Side-chain replacements in a nanobody designed against a helicase-associated domain-containing protein

The target is a helicase-associated domain-containing protein from the Terrabacteria group.

Target sequence, possibly a single domain of the protein: MLHLTPMEPGEDPPAPRTQADEWAANLRAAREYHNRHGHLQVPRKHTETVGGIDHKLGMFLDNARRRATKLTPERRAELDALGIRW

Starting nanobody, numbered sequentially along the chain: EVQLLESGGGEVQPGGSLRLSCAASGFTVSSYLMSWYRQAPGKQREWVSVIQDSGSINYAESVKGRFTISRDNAKNTLYLQMSSLRAEDTAVYYCAKLDDSDPDYPEEYWGQGTLVTVKP

All structures and effects on binding described here come from computation, not from experiment.

The first mutant carries L98Y in CDR3 and is predicted to bind far more tightly than the starting nanobody. The original leucine only grazes target H39 and Q41. Tyrosine rests against both and forms a hydrogen bond to the backbone of Q41. Its longer reach probably fills space that leucine leaves open, while its hydroxyl suits the polar main chain there. This mutant becomes the template, the design on which further replacements are made.

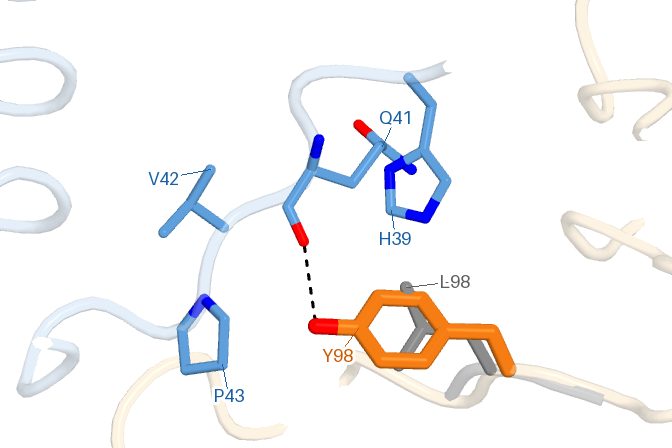
L98Y is shown with target H39, Q41, V42 and P43, with the old side chain in gray, the new one in orange and the target residues in blue. These views use one predicted model apiece and draw its polar contacts as dashes; the text counts only contacts that most of the models share.

With Y105P in CDR3, predicted affinity is lower than the template's. The tyrosine hydrogen-bonds to target K45, whereas proline makes no lasting contact. Gains elsewhere, including a salt bridge from binder D104 to target K45, do not make up the difference. The lost hydrogen bond may matter, but proline also restricts the backbone and could distort the loop. The template keeps Y105.

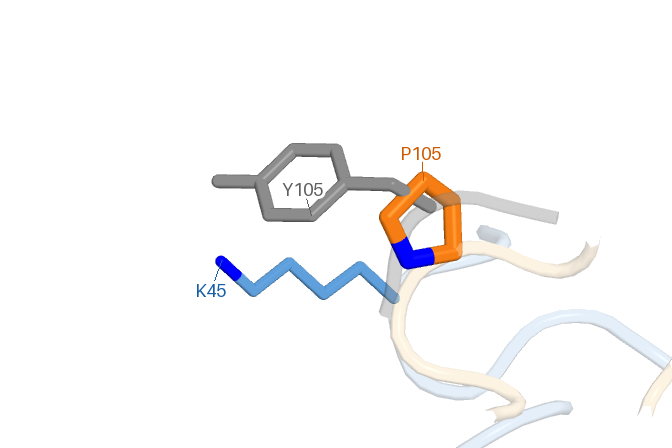
Y105P is shown beside target K45.

Combining N58E in CDR2 with Y98V in CDR3 gives a much lower predicted affinity. In the template, N58 lies against target G38 and hydrogen-bonds to its backbone and to target H34, while Y98 engages target H39 and Q41. The mutant cannot be placed reliably on the target, so its contacts are unknown. Valine lacks both the reach and the hydroxyl of tyrosine, a plausible cause, but its effect cannot be separated from that of the new charge at position 58. Neither replacement is kept.

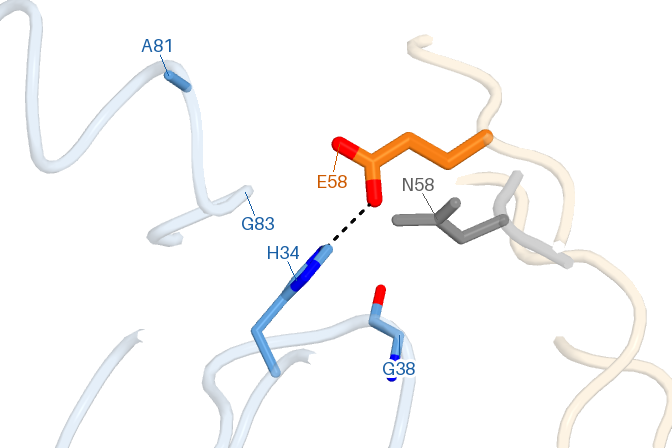
N58E is shown with target H34, G38, A81 and G83.

A mutant with Q52H in CDR2 and Y98L is predicted to bind far more weakly than the template and is set aside. Binder Q52 makes only glancing contact with target H39, Q41, G83 and R85, and no dependable model shows what histidine does in its place. Y98L reverses the earlier large gain by removing the ring and its hydrogen bond to target Q41. That alone could account for the loss, so the result says little about Q52H.

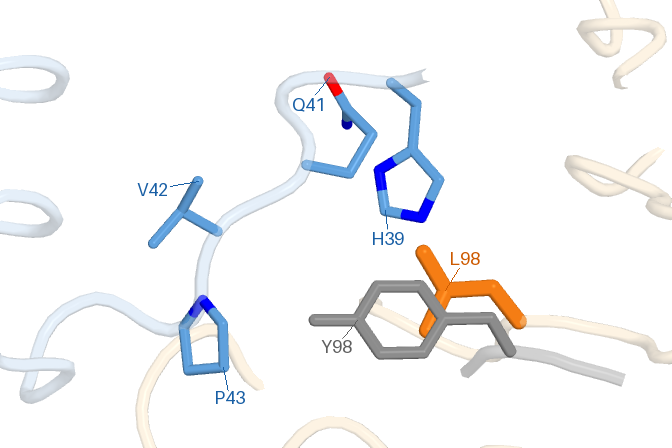
Y98L is shown with target H39, Q41, V42 and P43.

D53E in CDR2 and Y105R in CDR3 together leave predicted affinity about the same. Glutamate preserves the negative charge and the salt bridge to target R85. Arginine gives up the hydrogen bond to target K45 and finds no regular partner, while hydrogen bonds appear from binder Y37 to target H37 and from binder Q52 to the backbone of target G83. Unless these changes offset one another, the bond to K45 is dispensable, which would point to proline itself as the difficulty in Y105P. The template is unchanged.

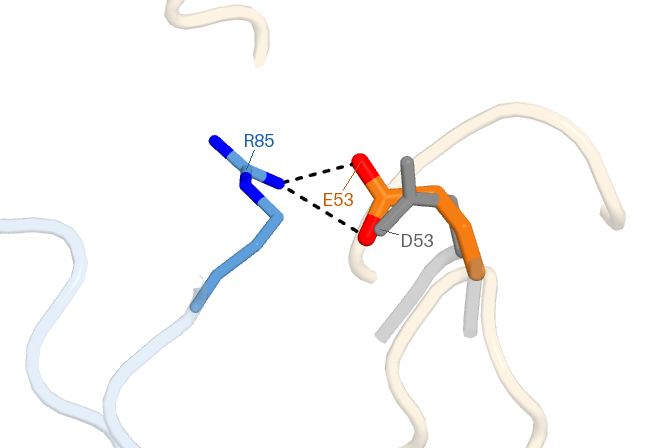
D53E is shown beside target R85.

Predicted affinity is lower when L33I in CDR1 is paired with V50I in CDR2. L33 touches both H39 and Q41 of the target, but isoleucine retains only Q41. At position 50, the larger side chain keeps valine's contact with target G38 and extends to H39. Binder Q52 gains a hydrogen bond to the backbone of target G83, but framework W47 loses its bond to the backbone of target H37. The patch seems sensitive to shape even when hydrophobic character is conserved, although either replacement could be responsible. Both are dropped.

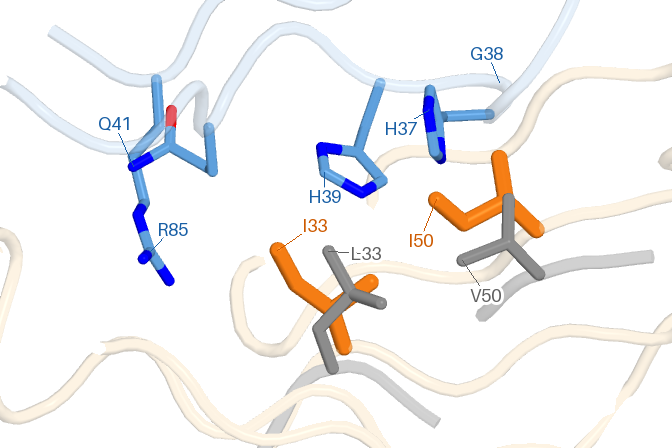
V50I and L33I are shown with target H37, G38, H39, Q41 and R85.

The CDR3 replacements P103Y and D104Q yield a mutant expected to bind far more weakly. In the template, P103 sits against target R44, with a hydrogen bond joining their backbones, and D104 forms a salt bridge with R44 while touching target K45. No reliable bound arrangement emerges for the mutant. Removing a negative charge beside these basic residues is a reasonable explanation, though exchanging a rigid proline for a bulky ring may also contribute. The template stays as it is.

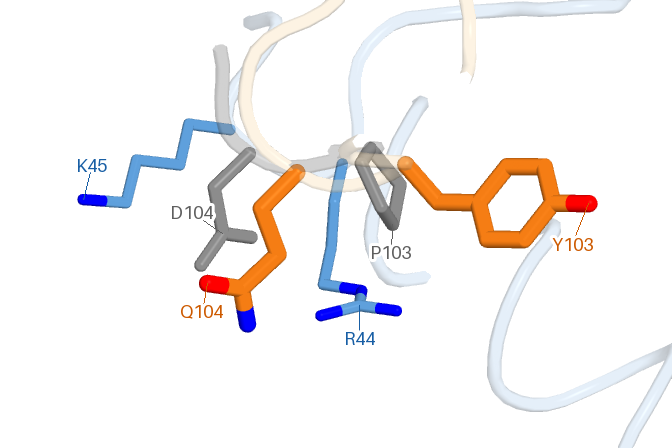
P103Y and D104Q are shown with target R44 and K45, with the mutant laid onto the template's pose.

For Y98M with D104W, both in CDR3, predicted affinity is much lower. Methionine cannot reproduce the tyrosine's hydrogen bond to the backbone of target Q41, and tryptophan cannot reproduce the aspartate's salt bridge to target R44. Either loss could be decisive, but the mutant's position on the target is too uncertain to describe new contacts. It is not carried forward.

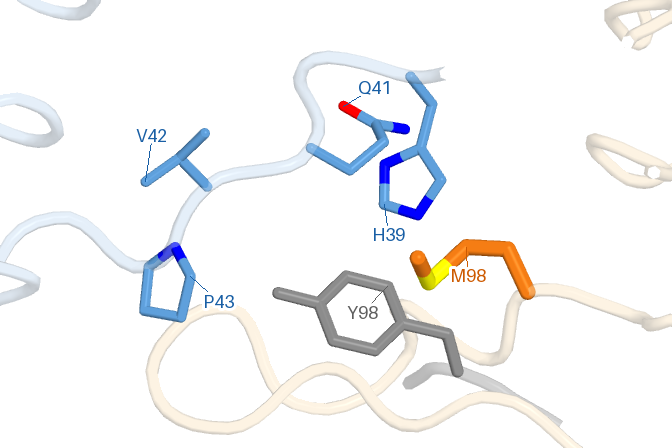
Y98M is shown with target H39, Q41, V42 and P43.

The single replacement L33S in CDR1 makes the predicted binding much weaker. Leucine lies against target H39 and Q41, and with serine the nanobody has no well-defined placement. A small polar side chain presumably cannot cover this surface. Together with the loss in the mutant containing L33I, this suggests that leucine's bulk, and perhaps its particular shape, matters here. L33 is retained.

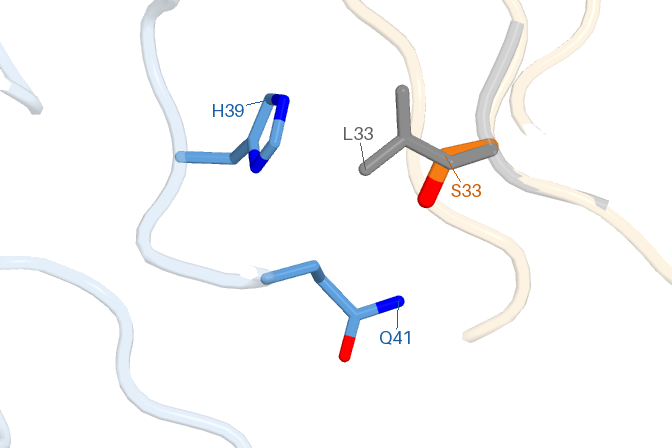
L33S is shown with target H39 and Q41, with the mutant laid onto the template's pose.

With Q52M in CDR2 and P103R in CDR3, the nanobody is predicted to bind more tightly. Methionine settles against target H39, which glutamine only brushed. Arginine keeps the main-chain hydrogen bond to target R44 and adds a salt bridge to target D62, despite approaching the positive charge of target R65. Closer packing and the new charge pair are both plausible sources of the gain, and neither is tested alone. This mutant, which also carries L98Y, becomes the template.

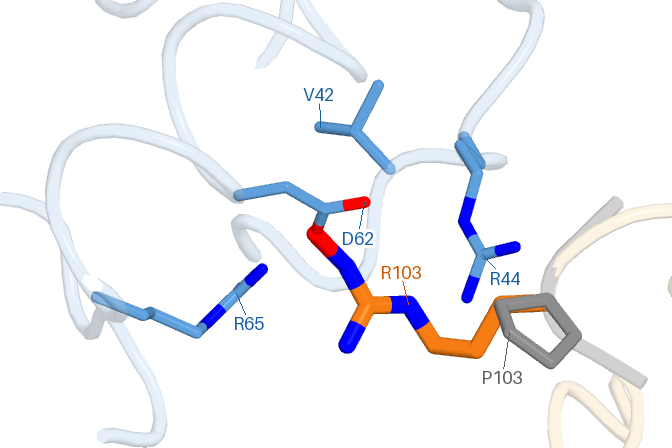
P103R is shown with target V42, R44, D62 and R65.

N58L in CDR2 together with R103E in CDR3 lowers predicted affinity relative to this template. Leucine loses the asparagine's hydrogen bond to the backbone of target G38 and only skims the nearby surface. Glutamate keeps the main-chain bond to target R44 and forms a salt bridge with it, but now places a negative charge near target D62, the arginine's former partner. Binder W47 also trades its backbone partner from target H37 to N35, and binder M52 moves from target H39 to G83. Either site could explain the loss, and the template keeps N58 and R103.

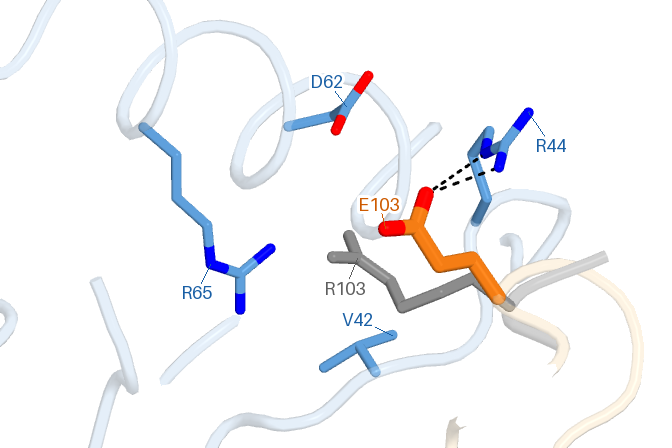
R103E is shown with target V42, R44, D62 and R65.

The mutant bearing R103W and D104E in CDR3 has a far lower predicted affinity and is not adopted. Tryptophan preserves the main-chain bond to target R44 and lies against R44 and D62, but cannot pair with the charge of D62. Glutamate at 104 forms salt bridges with both R44 and K45 of the target, so an acid at that position is not enough to sustain the predicted binding. Covering target D62 with a large uncharged ring may be costly, or the longer acid may strain the loop.

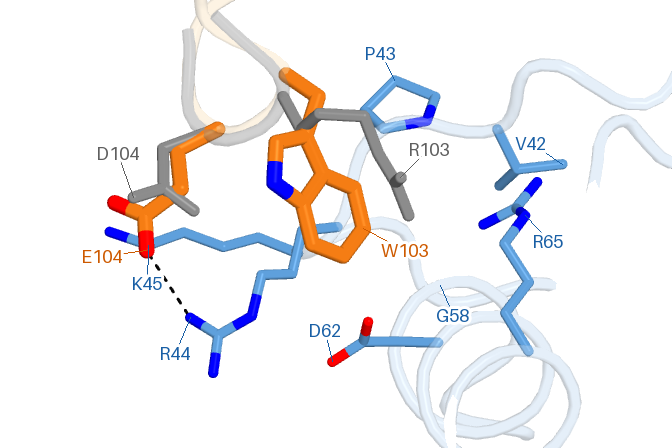
R103W and D104E are shown with target residues including R44, K45, D62 and R65.

When V50H and N58Y are introduced in CDR2, the nanobody is predicted to bind much more weakly. Valine touches only target G38, whereas histidine spreads over H37, G38 and H39 and hydrogen-bonds to the H37 backbone. Tyrosine abandons the asparagine's bond to target G38 and rests on target G83. Meanwhile, binder W47 switches its hydrogen bond from target H37 to N35, and binder M52 leaves target H39. The larger rings appear to make their contacts at their neighbours' expense, and neither is kept.

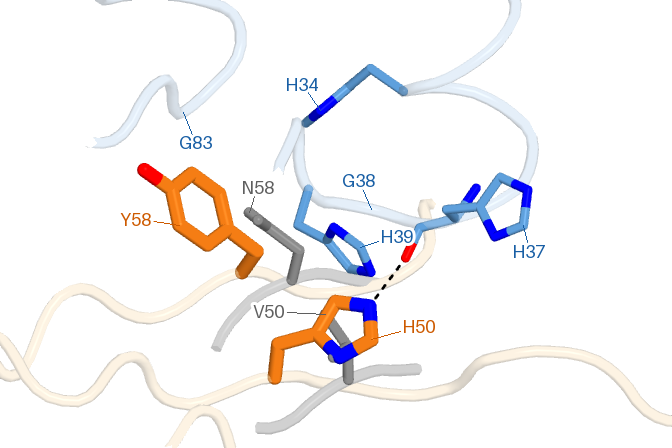
V50H and N58Y are shown with target H34, H37, G38, H39 and G83.

Predicted affinity is essentially unchanged by D53A in CDR2. Alanine loses the salt bridge to target R85 and makes no persistent contact of its own, but binder D100 picks up a salt bridge to the same arginine. That exchange may explain why the acid at 53 can be spared in this setting. The template retains D53.

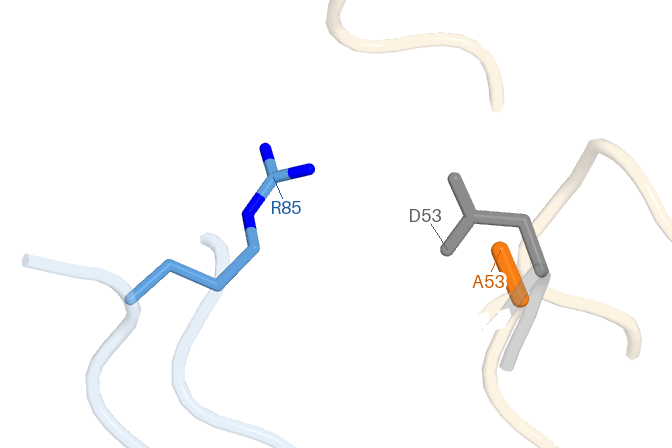
D53A is shown beside target R85.

The CDR2 mutant S54Q is predicted to bind about as tightly as the template. Serine has no consistent contact with the target, while the longer glutamine reaches target R85 and hydrogen-bonds to it. Such a bond may only just repay the cost of displacing water and fixing a flexible side chain. The mutant does not replace the template.

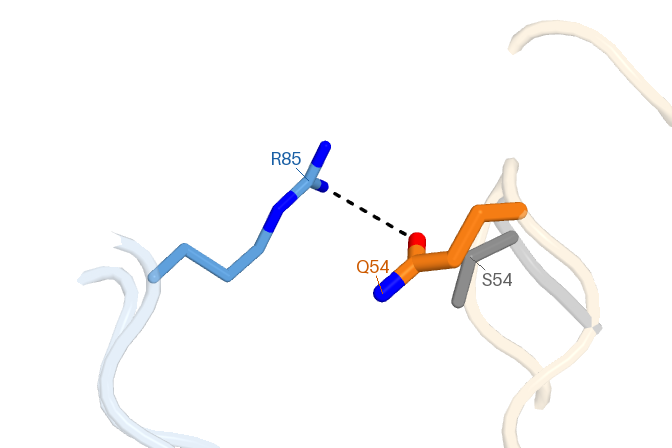
S54Q is shown beside target R85.

R103T with D104P in CDR3 brings a large drop in predicted affinity. These replacements remove the charges that pair with target D62 and R44, respectively, and proline may also bend the loop where its backbone meets R44. Both explanations rest on the template's contacts, because the mutant yields no trustworthy model of the complex. R103 and D104 stay.

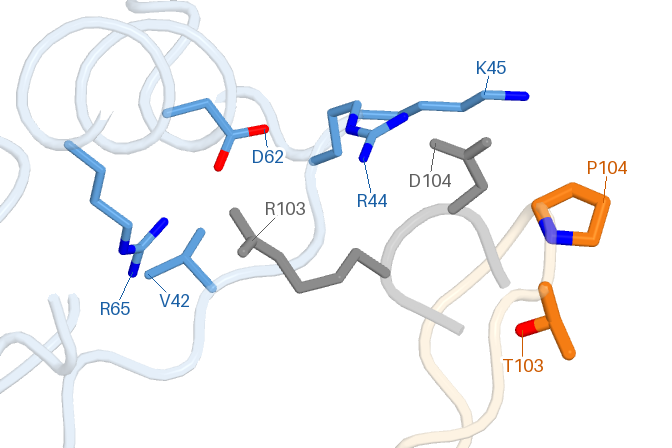
R103T and D104P are shown with target V42, R44, K45, D62 and R65, with the mutant laid onto the template's pose.

For S54Q in CDR2 combined with D100Y in CDR3, predicted affinity is higher. Glutamine again hydrogen-bonds to target R85 and now also lies against it. At position 100, the aspartate's hydrogen bond to target Q41 gives way to a tyrosine that covers Q41 and V42 and hydrogen-bonds to the V42 backbone. Since S54Q alone makes little difference, D100Y is the likelier source of the gain, although the two may cooperate. As at position 98, a tyrosine combines surface contact with a bond to the target's main chain. Both replacements enter the template.

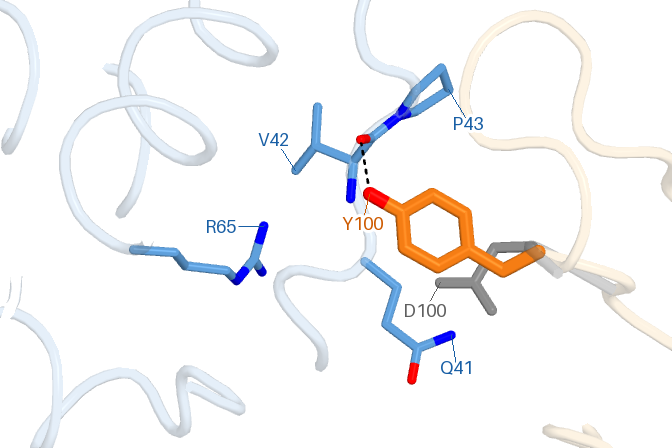
D100Y is shown with target Q41, V42, P43 and R65.

A mutant with Y98E and R103K in CDR3 is predicted to bind far more weakly than the updated template. Glutamate retains only a faint contact with target H39 and loses the tyrosine's hold on Q41. Lysine keeps the main-chain bond to target R44 and remains near the like charge of R65, but lacks arginine's salt bridge to D62. Binder Y100 also shifts off target V42, losing its hydrogen bond there. The result fits the losses in the other mutants that remove Y98, though R103K may share the responsibility. Neither replacement is retained.

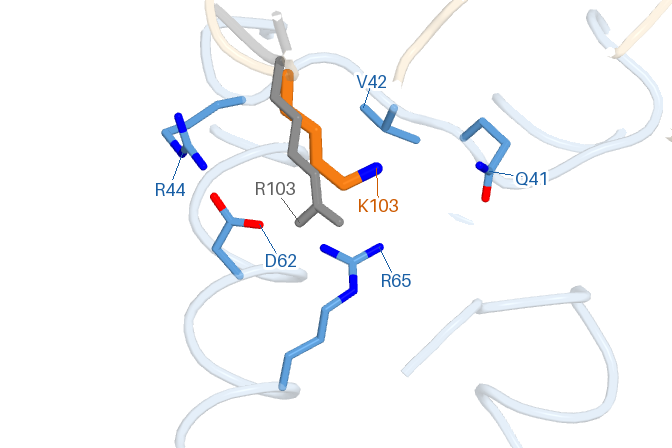
R103K is shown with target Q41, V42, R44, D62 and R65.

With D53Y alone in CDR2, predicted affinity is much lower. The salt bridge to target R85 disappears, tyrosine finds no stable partner, and the nanobody shifts, loosening the contacts of binder N58 with target G38 and binder D104 with target R44. Because alanine was tolerated here, the ring's bulk may be the cause. Alternatively, the charge may matter more now that the template lacks D100 to take over the salt bridge. D53 is kept.

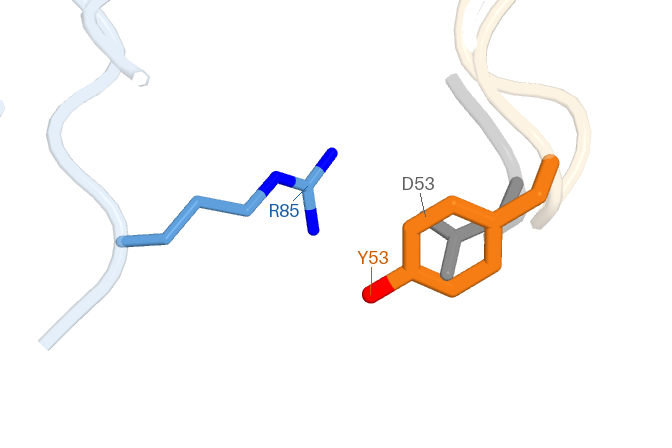
D53Y is shown beside target R85.

The best design overall carries Q52M, S54Q, L98Y, D100Y and P103R. It is predicted to bind far more tightly than the starting nanobody, and its interface is modelled with moderate confidence.

Final sequence: EVQLLESGGGEVQPGGSLRLSCAASGFTVSSYLMSWYRQAPGKQREWVSVIMDQGSINYAESVKGRFTISRDNAKNTLYLQMSSLRAEDTAVYYCAKYDYSDRDYPEEYWGQGTLVTVKP

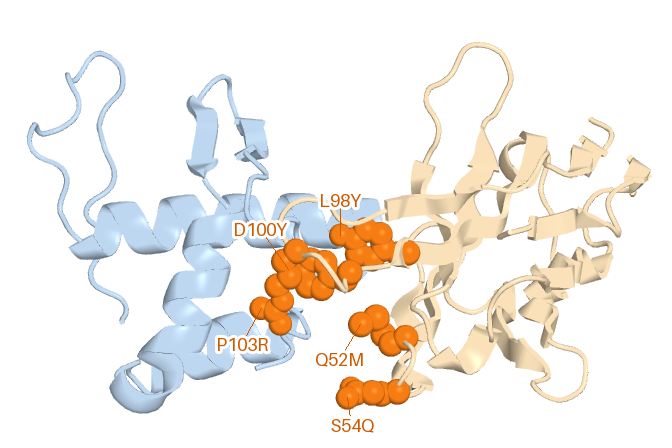
The whole final complex is shown with the target in pale blue, the binder in pale orange and the side chains that differ from the start as orange spheres.

The predictions favor a binder that follows the target from H37 to K45, covering its side chains and hydrogen-bonding to its backbone. The clearest preferences are for tyrosine at binder position 98, against target H39 and Q41, and for leucine at 33, beside H39. Tyrosine at 100 appears to extend this pattern to target V42. Around target H37 to H39, the favored arrangement has a compact valine at 50, methionine at 52 and a hydrogen-bonding asparagine at 58, alongside framework Y37 and W47. Further along, it has arginine at 103 to reach target D62 and aspartate at 104 to pair with target R44. The preferences at 50, 52, 58, 103 and 104 rest on paired replacements and are less certain, and the framework residues are not varied. Near target R85, an acid at 53 and glutamine at 54 fit the model, though the acid can be spared while binder D100 is present.

The predictions argue against a small polar residue at 33, loss of the tyrosine at 98, a bulky ring at 53 and proline at 105. More tentatively, they disfavor larger side chains at 50 and 58 and any of the tested departures from aspartate at 104. Added contacts do not by themselves raise predicted affinity, and they appear most useful when they leave the existing hydrogen bonds to the target's backbone in place.